# Mutations at an antibody interface with ribosomal silencing factor RsfS

The site on RsfS from Verrucomicrobiota poses a problem of mixed chemistry. Its largely helical surface intersperses acidic and basic side chains with a few hydrophobic ones, so an antibody Fv must cover the nonpolar patches while accommodating the charges beside them. Nothing here is measured: all structures and effects on binding are model predictions.

Target sequence: MEPEELAKSCAQFASDKKAEGIVVLDMREISTFTDFFVICSGTSEPHLKAIAGEIESRLRVDHGVRPAAVDGFPASQWIVLDYMQVIVHVFHQERRDFYSLEDLWSDAPRLPLAL

Starting Fv: VH: EVQLVQSGPELKKPGASVKVSCKASGYISTDEYINWVRQAPGQGLEWMGWIDADTGETTYADDFKGRFVFSLDTSVSTAYLQISSLKAEDTAVYYCERYSGDSNWGQGTLVTVSS VL: DIQVTQSPSSLSASVGDRVTITCITSTDILKFLNWYQQKPGKVPKLLISGASKLLPGVPSRFSGSGSGTDFTLTISSLQPEDVATYYCLQTIKSEKTFGQGTKVEIK

Co-folded model of the target and the binder:
């Protein structure tokens, strides 16, 4: 599965679970560590887990795609799904501005999404 | 491989209810979705919705929101479809499908709604 | 809602012919498309997942291709046992959509 398709898939599955503020940052001309960031928000710990769980489950079931790592910082506030070429960030809405990933990478182009 | 056995055919009058069962011969894994699919006589397949075997969370297609209810009883490895306020246009074969990357279908349950 | 349109609605071909069935979606579904086969009087069977992944036990004469909005199921050499109705299913959204089906018959 190509990295751009993977990133768009993650965005769609986050949307299916009513994630808010979904953006995909194109990191290919900016970073050597990954090709895309997928950033979104949830309203509660169960909501963050539902978003992350949907992404994991759908990619596994339909394409056999698994993350290299799943981490929390803590998982009640910020979940990271590391798909190597795509990194998914699921934030609690109250913590999203605090971490400011979008501002840190404000020069990254945003992919258009048809959610 | 898991085999799905559905309950027998039903003949109902308009306004009645029906509950179709779909029993797995083995354990239903938490990595699985149970889909429900309708096929009216001489017609194509319609996706009705699915239930997540891990969380019990349901998704319904727009045309099946309201009168159609999916449930899962993991203690007996059985999924259920309940249809309330039956209409003549509900006459169809109803299939369950276990989906986890591969796919297993129940044999179908004919529900006939006749005045 | 994602519209899924199959073509043709039906076809008739000779044994050994190459058969191509097309599925077109109203929006980009990446590679989230499944192909199903339903033989007369039988339950549906999944042939291909993820646009191109052949399921175990499916004959190698079946193949799938495409990404985005245009998808193709190909039977390289039609056999009598391939008489069936074929359906595509978009799986990118939680609310999934079948195509209307393509009936394949032998001349």
């Amino acid at each position: 599965m190509e990295p751009e398709e993977l990133a768009k898939s993650c965005a769609q599955f986050a949307s299916d679970k009513k994630a808010e503020g979904i953006v995909v940052l194109d990191m290919r001309e900016i970073s050597t560590f990954t090709d895309f960031f997928v950033i979104c928000s949830g309203t509660s710990e169960p909501h963050l887990k539902a978003i992350a769980g949907e992404i994991e489950s759908r990619l596994r079931v339909d394409h056999g795609v698994r993350p290299a790592a799943v981490d929390g910082f803590p998982a009640s506030q910020w979940i990271v799904l590391d798909y190597m070429q795509v990194i998914v960030h699921v934030f609690h809405q109250e913590r999203r501005d605090f971490y400011s990933l979008e501002d840190l990478w404000s020069d990254a182009p945003r992919l258009p999404l048809a959610l | 491989e898991v085999q799905l056995v559905q309950s027998g055919p039903e003949l109902k009058k308009p306004g009645a209810s029906v509950k179709v069962s779909c029993k797995a011969s083995g354990y239903i894994s938490t990595d699985e979705y149970i889909n429900w699919v309708r096929q009216a006589p001489g017609q194509g397949l319609e996706w009705m919705g699915w239930i997540d075997a891990d969380t019990g969370e349901t998704t319904y297609a727009d045309d099946f929101k309201g009168r159609f209810v999916f449930s899962l009883d993991t203690s007996v490895s059985t999924a259920y479809l309940q249809i309330s306020s039956l209409k003549a246009e509900d006459t169809a074969v109803y299939y369950c499908e276990r989906y986890s990357g591969d796919s297993n279908w129940g044999q179908g349950t004919l529900v006939t709604v006749s005045s | 809602d994602i519209q899924v349109t199959q073509s043709p609605s039906s076809l008739s071909a000779s044994v050994g012919d190459r058969v191509t069935i097309t599925c077109i979606t109203s929006t980009d579904i990446l590679k989230f498309l499944n192909w199903y086969q339903q033989k007369p009087g039988k339950v549906p069977k999944l042939l291909i997942s993820g646009a191109s992944k052949l399921l175990p036990g499916v004959p190698s004469r079946f193949s799938g291709s495409g990404s985005g909005t245009d998808f193709t199921l190909t039977i390289s050499s039609l056999q009598p046992e391939d008489v069936a109705t074929y359906y595509c299913l978009q799986t990118i959204k939680s609310e999934k959509t079948f195509g209307q089906g393509t009936k394949v018959e032998i001349k």

Numbering is sequential along each chain, and residues without a chain label belong to the target. Initially, the light-chain loops cover E5 to D16 and reach R58, D62 and H63, while the heavy chain meets K17, S57, R60, V61 and D62. Each mutant is made from and compared with the working design, the best so far.

## Heavy-chain D to E at position 54 and S to G at position 100

If tested, this mutant should come out ahead of the starting design. Heavy-chain position 54, in CDR-H2, makes no lasting contact with either acid, and position 100, in CDR-H3, only grazes V61 before and after. Light-chain K93 gains a hydrogen bond to Q12, but the mutated sites offer no clear explanation. Both mutations enter the working design.

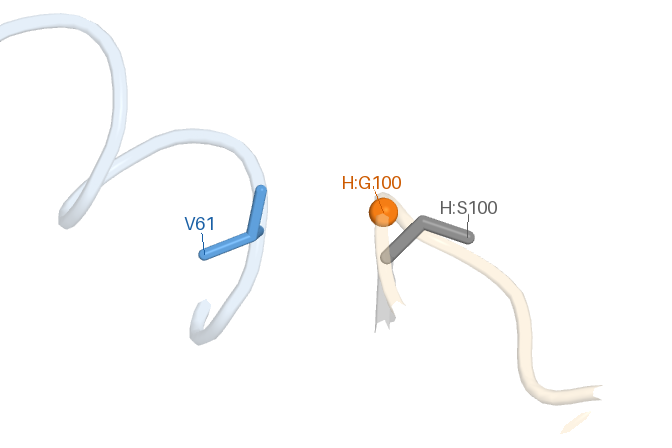
Heavy-chain S to G at position 100 beside V61, with the old side chain gray, the new orange and target residues blue. These views use one predicted model apiece and draw its polar contacts as dashes; the text follows the consensus of the predictions, so the two can differ.

## Light-chain F to W at position 32

The predicted outcome for target engagement is a loss. In CDR-L1, light-chain F32 lies against M1, S9, F13, D62 and H63. The indole keeps these contacts, reaches L59 and hydrogen-bonds to S9. However, light-chain K31 loses its salt bridge to E5 and light-chain K93 its bond to Q12, suggesting that the larger ring unsettles its neighbors in this background.

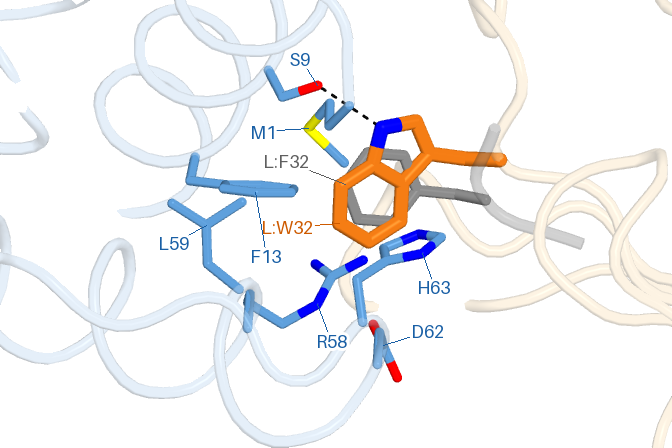
Light-chain F to W at position 32, with S9, F13, L59, D62 and H63.

## Light-chain I to V at position 92

For this mutant, predicted affinity falls steeply. Light-chain I92, in CDR-L3, rests against Q12 and F13 and hydrogen-bonds to R58 through its backbone. Valine is one methyl group shorter and may fill this space less well, although the mutant yields no reliable structure to confirm it.

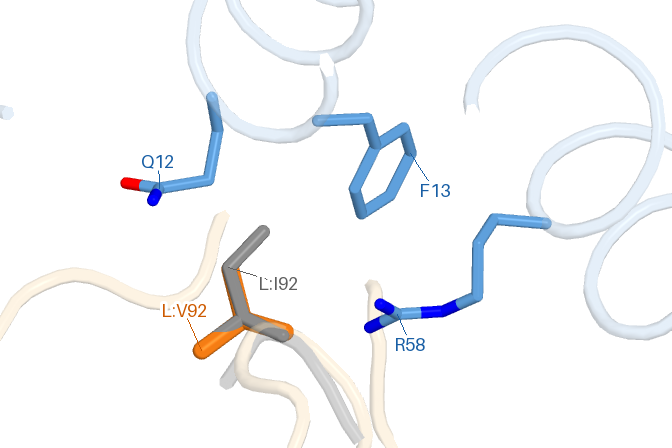
Light-chain I to V at position 92, overlaid on the earlier pose with Q12, F13 and R58.

## Heavy-chain D to E at position 31 and light-chain K to N at position 31

If tested, this pair should finish far behind the working design. In CDR-H1, heavy-chain E31 turns a marginal contact into packing against R60 and a salt bridge to R66. Neutral light-chain N31, however, gives up the lysine's salt bridge to E5 and backbone bond to H63, and light-chain S67 also releases E5. Weaker anchoring there may outweigh the new ion pair, but neither mutation is isolated.

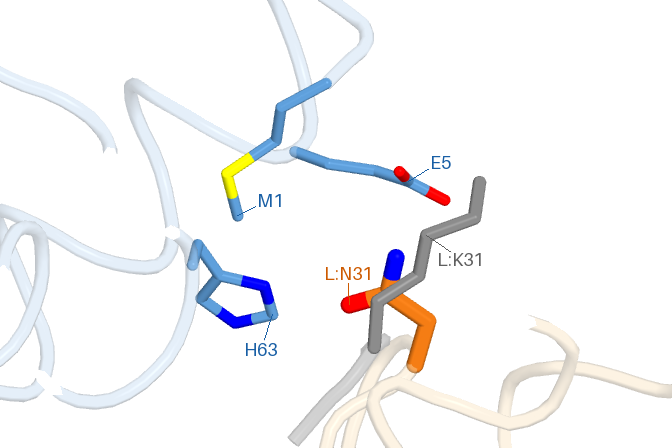
Light-chain K to N at position 31, with M1, E5 and H63.

## Light-chain S to T at position 49 and G to S at position 50

The computed effect on engagement is a large loss. Light-chain framework position 49 remains marginal to D62, while light-chain S50, in CDR-L2, adds hydrogen bonds to H63 and the D62 backbone. Light-chain K31 meanwhile loses its bond to H63, so the new polar contacts may come at the expense of existing ones.

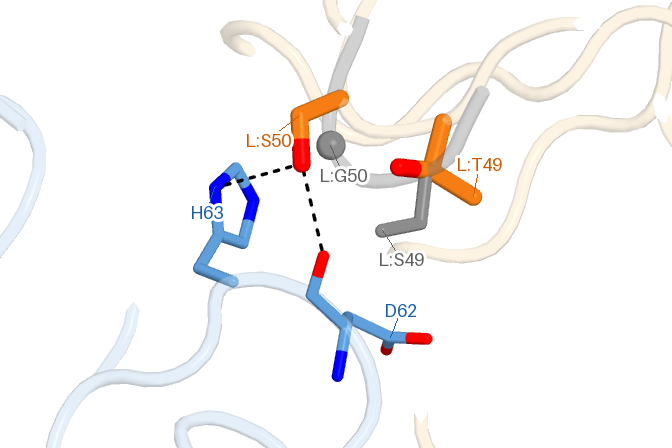
Light-chain S to T at position 49 and G to S at position 50, with D62 and H63.

## Heavy-chain G to D at position 100 and light-chain K to R at position 53

Modelled affinity falls for this mutant. Heavy-chain D100 still only brushes V61, and light-chain position 53, in CDR-L2, moves from the edge of H63 toward D62 and G64. Neither new side chain forms a salt bridge. Heavy-chain W50 loses its packing against R58 and light-chain K31 its bridge to E5, so the cost appears indirect.

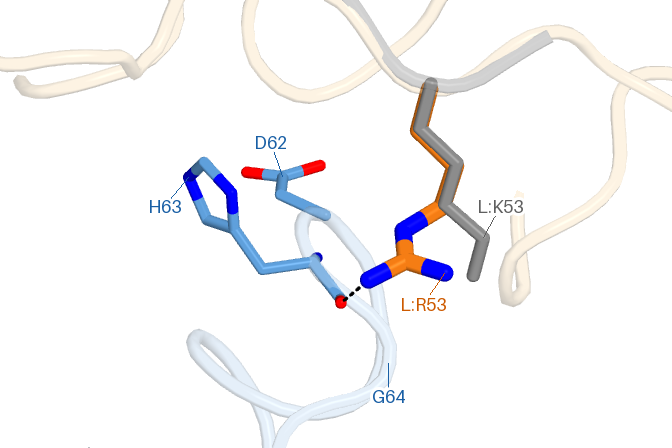
Light-chain K to R at position 53, with D62, H63 and G64.

## Heavy-chain Y to D at position 99

In a test, this mutant should trail the working design by a wide margin. Heavy-chain Y99, in CDR-H3, covers V61 and hydrogen-bonds to D62. Aspartate removes the ring and would bring negative charge near D62, plausibly explaining why no dependable binding mode emerges.

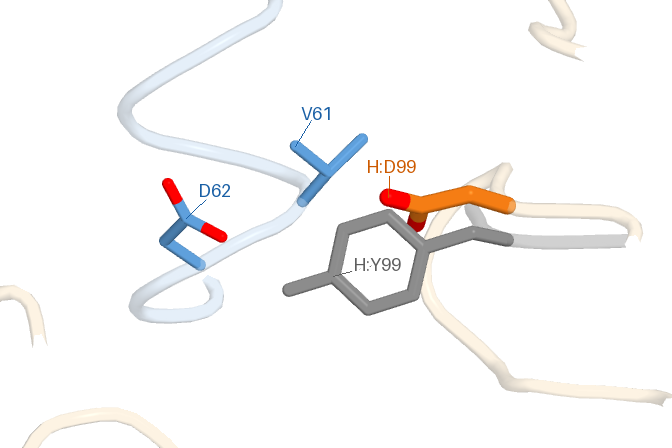
Heavy-chain Y to D at position 99, overlaid on the earlier pose with V61 and D62.

## Heavy-chain Y to L at position 33

The predicted result for engagement is a substantial loss. Heavy-chain Y33, in CDR-H1, packs against V61 and hydrogen-bonds to S57. Leucine remains hydrophobic but lacks the flat ring and hydroxyl that this arrangement seems to use. The mutant's placement is uncertain.

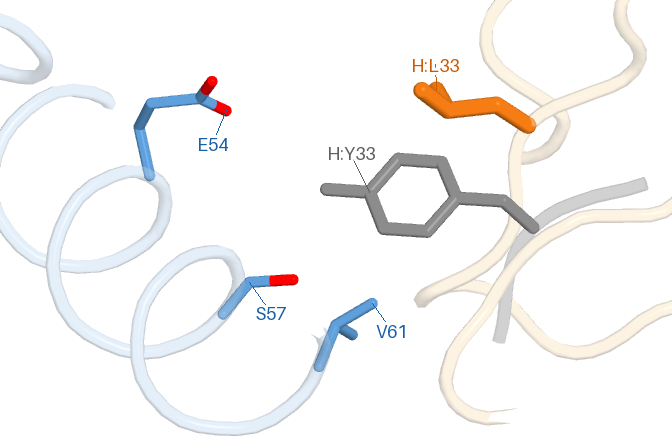
Heavy-chain Y to L at position 33, with target E54, S57 and V61.

## Heavy-chain D to I at position 31 and light-chain S to A at position 49

Expected affinity drops sharply for this pair. Both original residues are peripheral, heavy-chain D31 near R60 and V61 and light-chain S49 near D62. Nonpolar replacements may suit these charged surroundings poorly, but without a trustworthy structure the cause is unresolved.

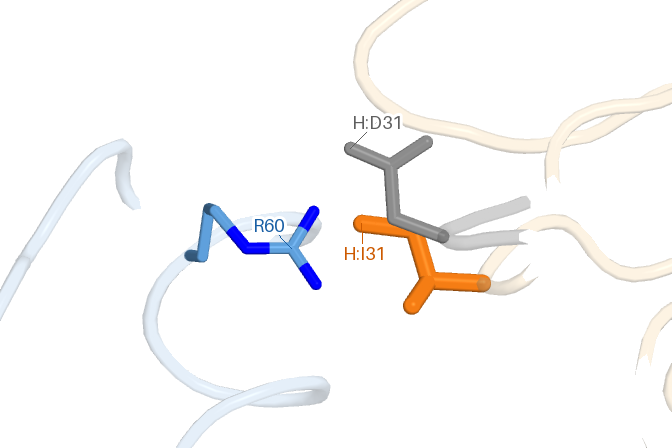
Heavy-chain D to I at position 31, with R60.

## Heavy-chain G to R at position 101 and light-chain L to Q at position 55

If assayed, this mutant should fall well short of the working design. Heavy-chain G101, in CDR-H3, skims V61, and light-chain L55, in CDR-L2, has no persistent target contact. Arginine could crowd or distort the loop, but the complex is too uncertain to assign responsibility.

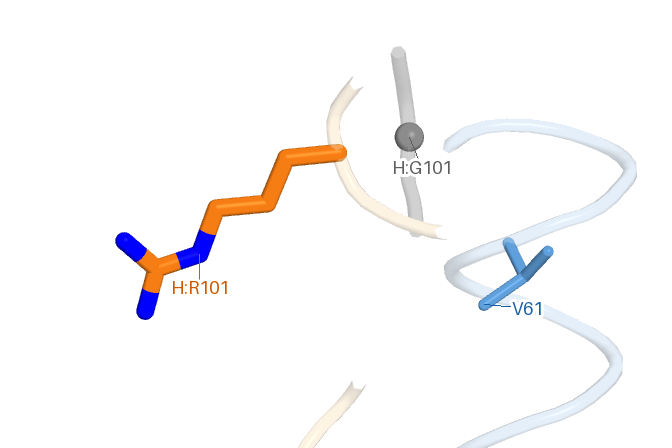
Heavy-chain G to R at position 101, with V61.

## Light-chain L to I at position 30

The predicted outcome for engagement is an improvement. Light-chain L30 of CDR-L1 contacts K8 and S9 in the working design; isoleucine also reaches E5, suggesting that its branching fits this helix better. Heavy-chain D31 gains packing against R60 and light-chain T91 a hydrogen bond to D62, although light-chain S67 loses its bond to E5. The mutation is carried forward.

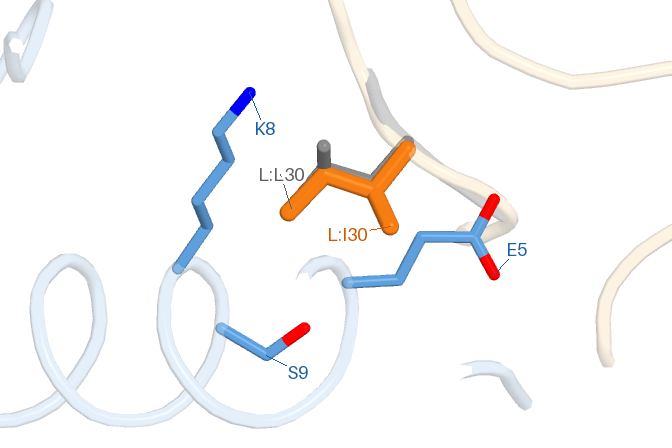
Light-chain L to I at position 30, with E5, K8 and S9.

## Heavy-chain Y to S at position 33

For this mutant, computed affinity falls markedly. Serine keeps contact with V61 but loses the bond to S57, and the Fv shifts. Heavy-chain T30 now bonds to R60 through its backbone, heavy-chain D31 pairs with R66, and heavy-chain W50 meets V61. These gains apparently cannot offset heavy-chain E57 leaving K17 and heavy-chain Y99 leaving V61 and D62.

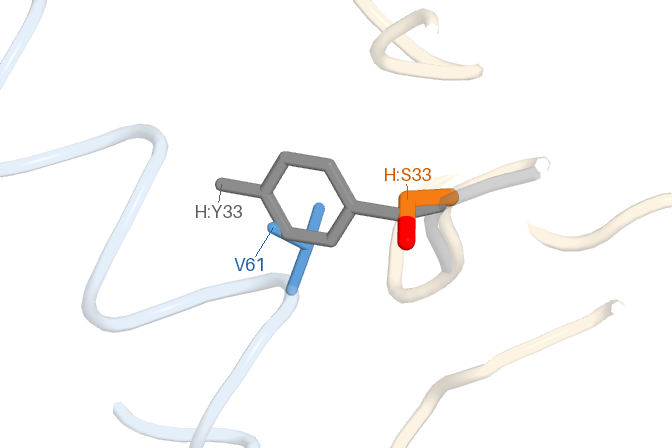
Heavy-chain Y to S at position 33 beside V61, with the old binder overlaid on the new pose.

## Light-chain I to E at position 30 and K to M at position 53

If tested, this pair should land far behind the working design. Glutamate replaces the hydrophobic contact with E5, K8 and S9 and could repel E5. Methionine removes a charge that only borders H63 and G64. No reliable complex is obtained, so either mutation may contribute.

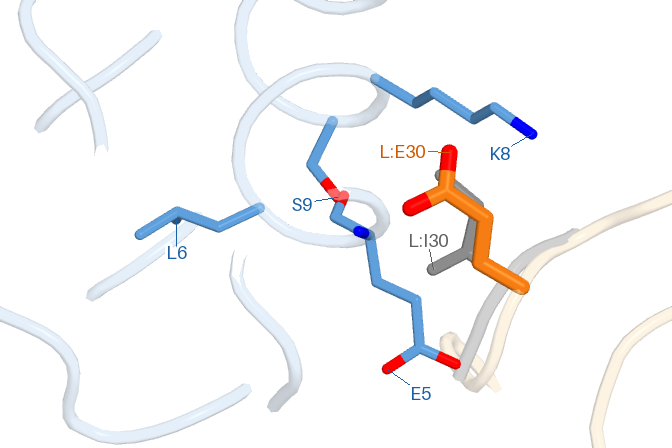
Light-chain I to E at position 30, overlaid on the earlier pose with E5, L6, K8 and S9.

## Heavy-chain D to S at position 31, light-chain F to K at position 32 and light-chain K to L at position 96

The modelled effect on engagement is a severe loss. Leucine would relieve the like-charge approach of light-chain K96, in CDR-L3, to R58. However, serine removes the heavy-chain salt bridge to R60, and lysine puts a charge where an aromatic ring meets M1 and F13. These costs probably dominate, though the binding mode is undetermined.

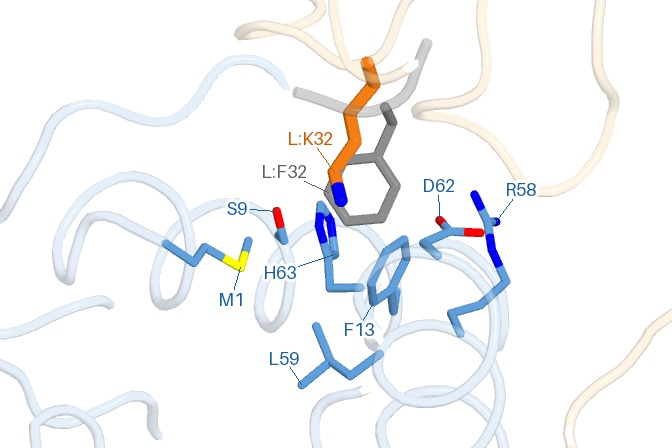
Light-chain F to K at position 32, with M1, S9, F13, D62 and H63.

## Light-chain I to V at position 92, with light-chain I30 present

Predicted affinity falls steeply in this background. Valine retains the backbone bond to R58 but no longer packs against Q12 or F13. Light-chain T91 also loses its bond to D62 and light-chain K93 its backbone bond to R58, consistent with a loosened CDR-L3.

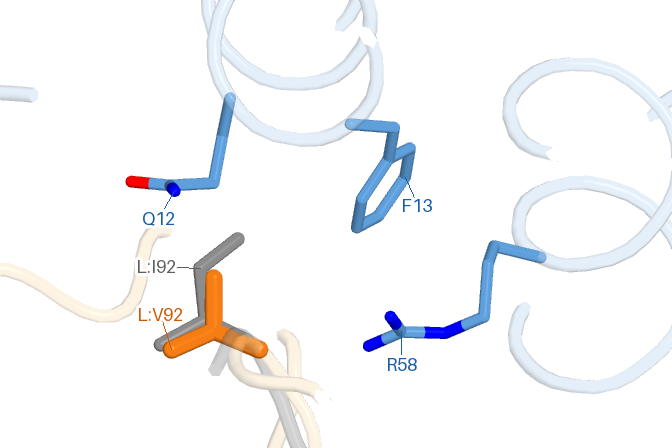
Light-chain I to V at position 92, with Q12, F13 and R58.

## Light-chain G to A at position 50, K to Q at position 93 and S to W at position 94

Tested together, these mutations should come out far behind the working design. In CDR-L3, light-chain W94 expands a slight contact into packing against target D16, K17 and E54, and bonds to the D16 backbone. Yet light-chain Q93 loses the lysine's hold on Q12 and R58, and light-chain A50 trades a backbone bond with D62 for contact with H63. The added surface seemingly fails to repay the lost bonds.

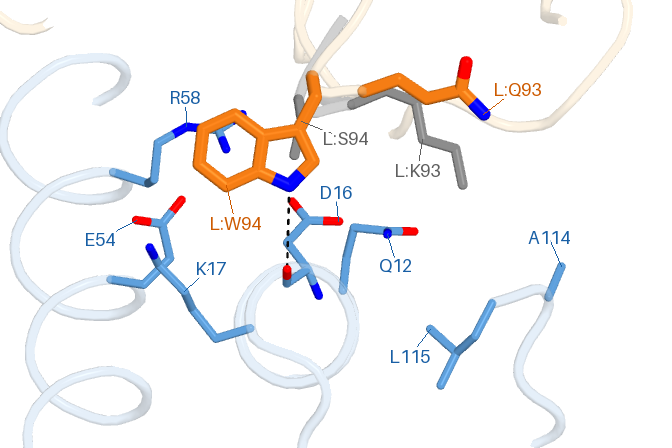
Light-chain K to Q at position 93 and S to W at position 94, with target Q12, D16, K17, E54 and R58.

## Heavy-chain Y to S at position 33, light-chain F to W at position 32 and light-chain I to V at position 92

The predicted outcome for engagement is an improvement, although each mutation alone is unfavorable where tried. The Fv shifts, gaining the same R60, R66 and V61 contacts as with heavy-chain S33 alone and again giving up S57 and K17. Light-chain W32 leaves F13 and D62, packs against M1, E5 and H63, and hydrogen-bonds to S9. Light-chain V92 keeps Q12 and R58 but leaves F13. The larger ring and shorter aliphatic side chain may suit the new orientation, making the mutations interdependent. All three join the working design.

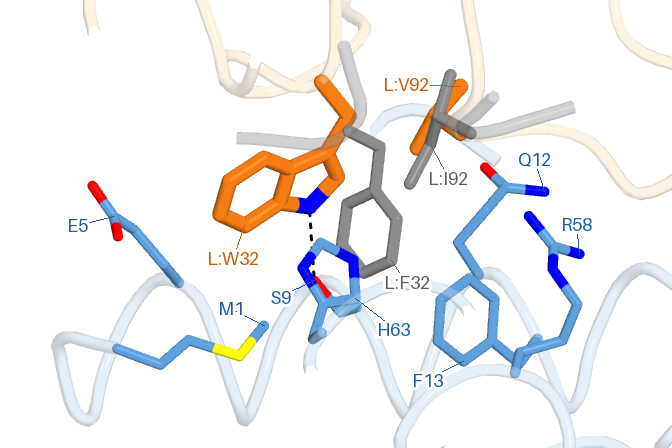
Light-chain F to W at position 32 and I to V at position 92, with M1, E5, S9, Q12, F13, R58 and H63.

## Heavy-chain D to R at position 31 and G to A at position 101

For this pair, expected affinity falls sharply. Arginine reverses the charge that pairs with R66, close to R60, while alanine adds bulk near V61. Repulsion is a plausible cause, but the structure is unreliable and neither mutation is tested alone.

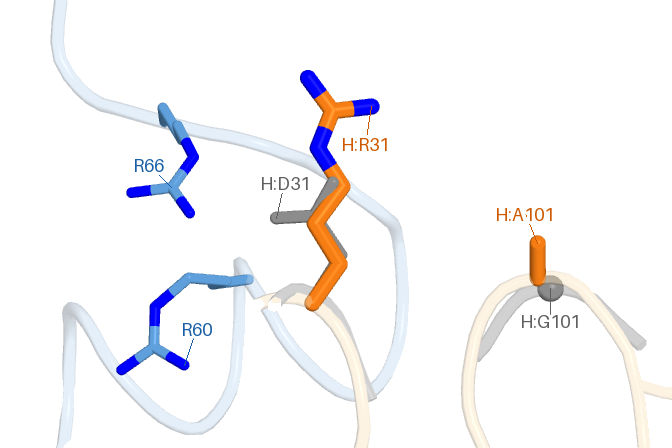
Heavy-chain D to R at position 31 and G to A at position 101, with R60 and R66.

## The resulting design and the target's preferences

The best design carries heavy-chain S33, E54 and G100 and light-chain I30, W32 and V92. It is predicted to bind far better than the starting Fv, with a confidently modelled interface.

Final Fv: VH: EVQLVQSGPELKKPGASVKVSCKASGYISTDESINWVRQAPGQGLEWMGWIDAETGETTYADDFKGRFVFSLDTSVSTAYLQISSLKAEDTAVYYCERYGGDSNWGQGTLVTVSS VL: DIQVTQSPSSLSASVGDRVTITCITSTDIIKWLNWYQQKPGKVPKLLISGASKLLPGVPSRFSGSGSGTDFTLTISSLQPEDVATYYCLQTVKSEKTFGQGTKVEIK

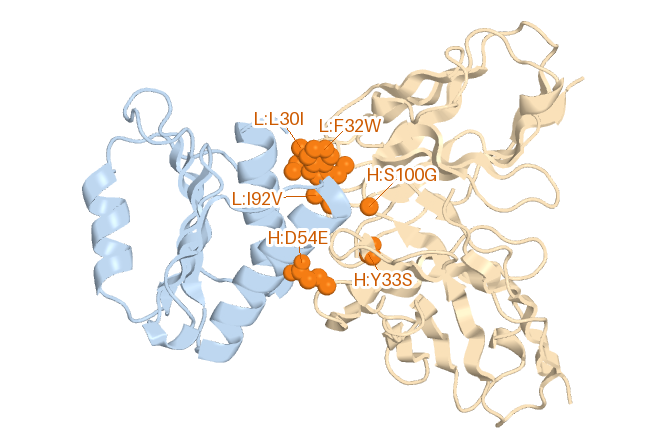
The whole final complex, with the target pale blue, the binder pale orange and side chains that differ from the start as orange spheres.

The predictions favor acids facing R60 and R66, supplied by heavy-chain D31, D52 and E54, and lysines at light-chain positions 31 and 96 facing E5 and D62. They favor a branched hydrophobe at light-chain position 30 against E5, K8 and S9, and an aromatic ring at light-chain position 32 against M1 and H63. Heavy-chain W50 covers R58 and V61, while light-chain positions 91 to 94 provide backbone bonds to R58 and D16 and packing against Q12.

The predictions disfavor mutants that remove these charge pairs, put charges at packing positions, or enlarge light-chain G50 or heavy-chain G101, although most of this evidence comes from combined mutations. Side-chain size depends on context: heavy-chain S33 with light-chain W32 and V92 is favored as a set, whereas each alone is predicted to weaken binding.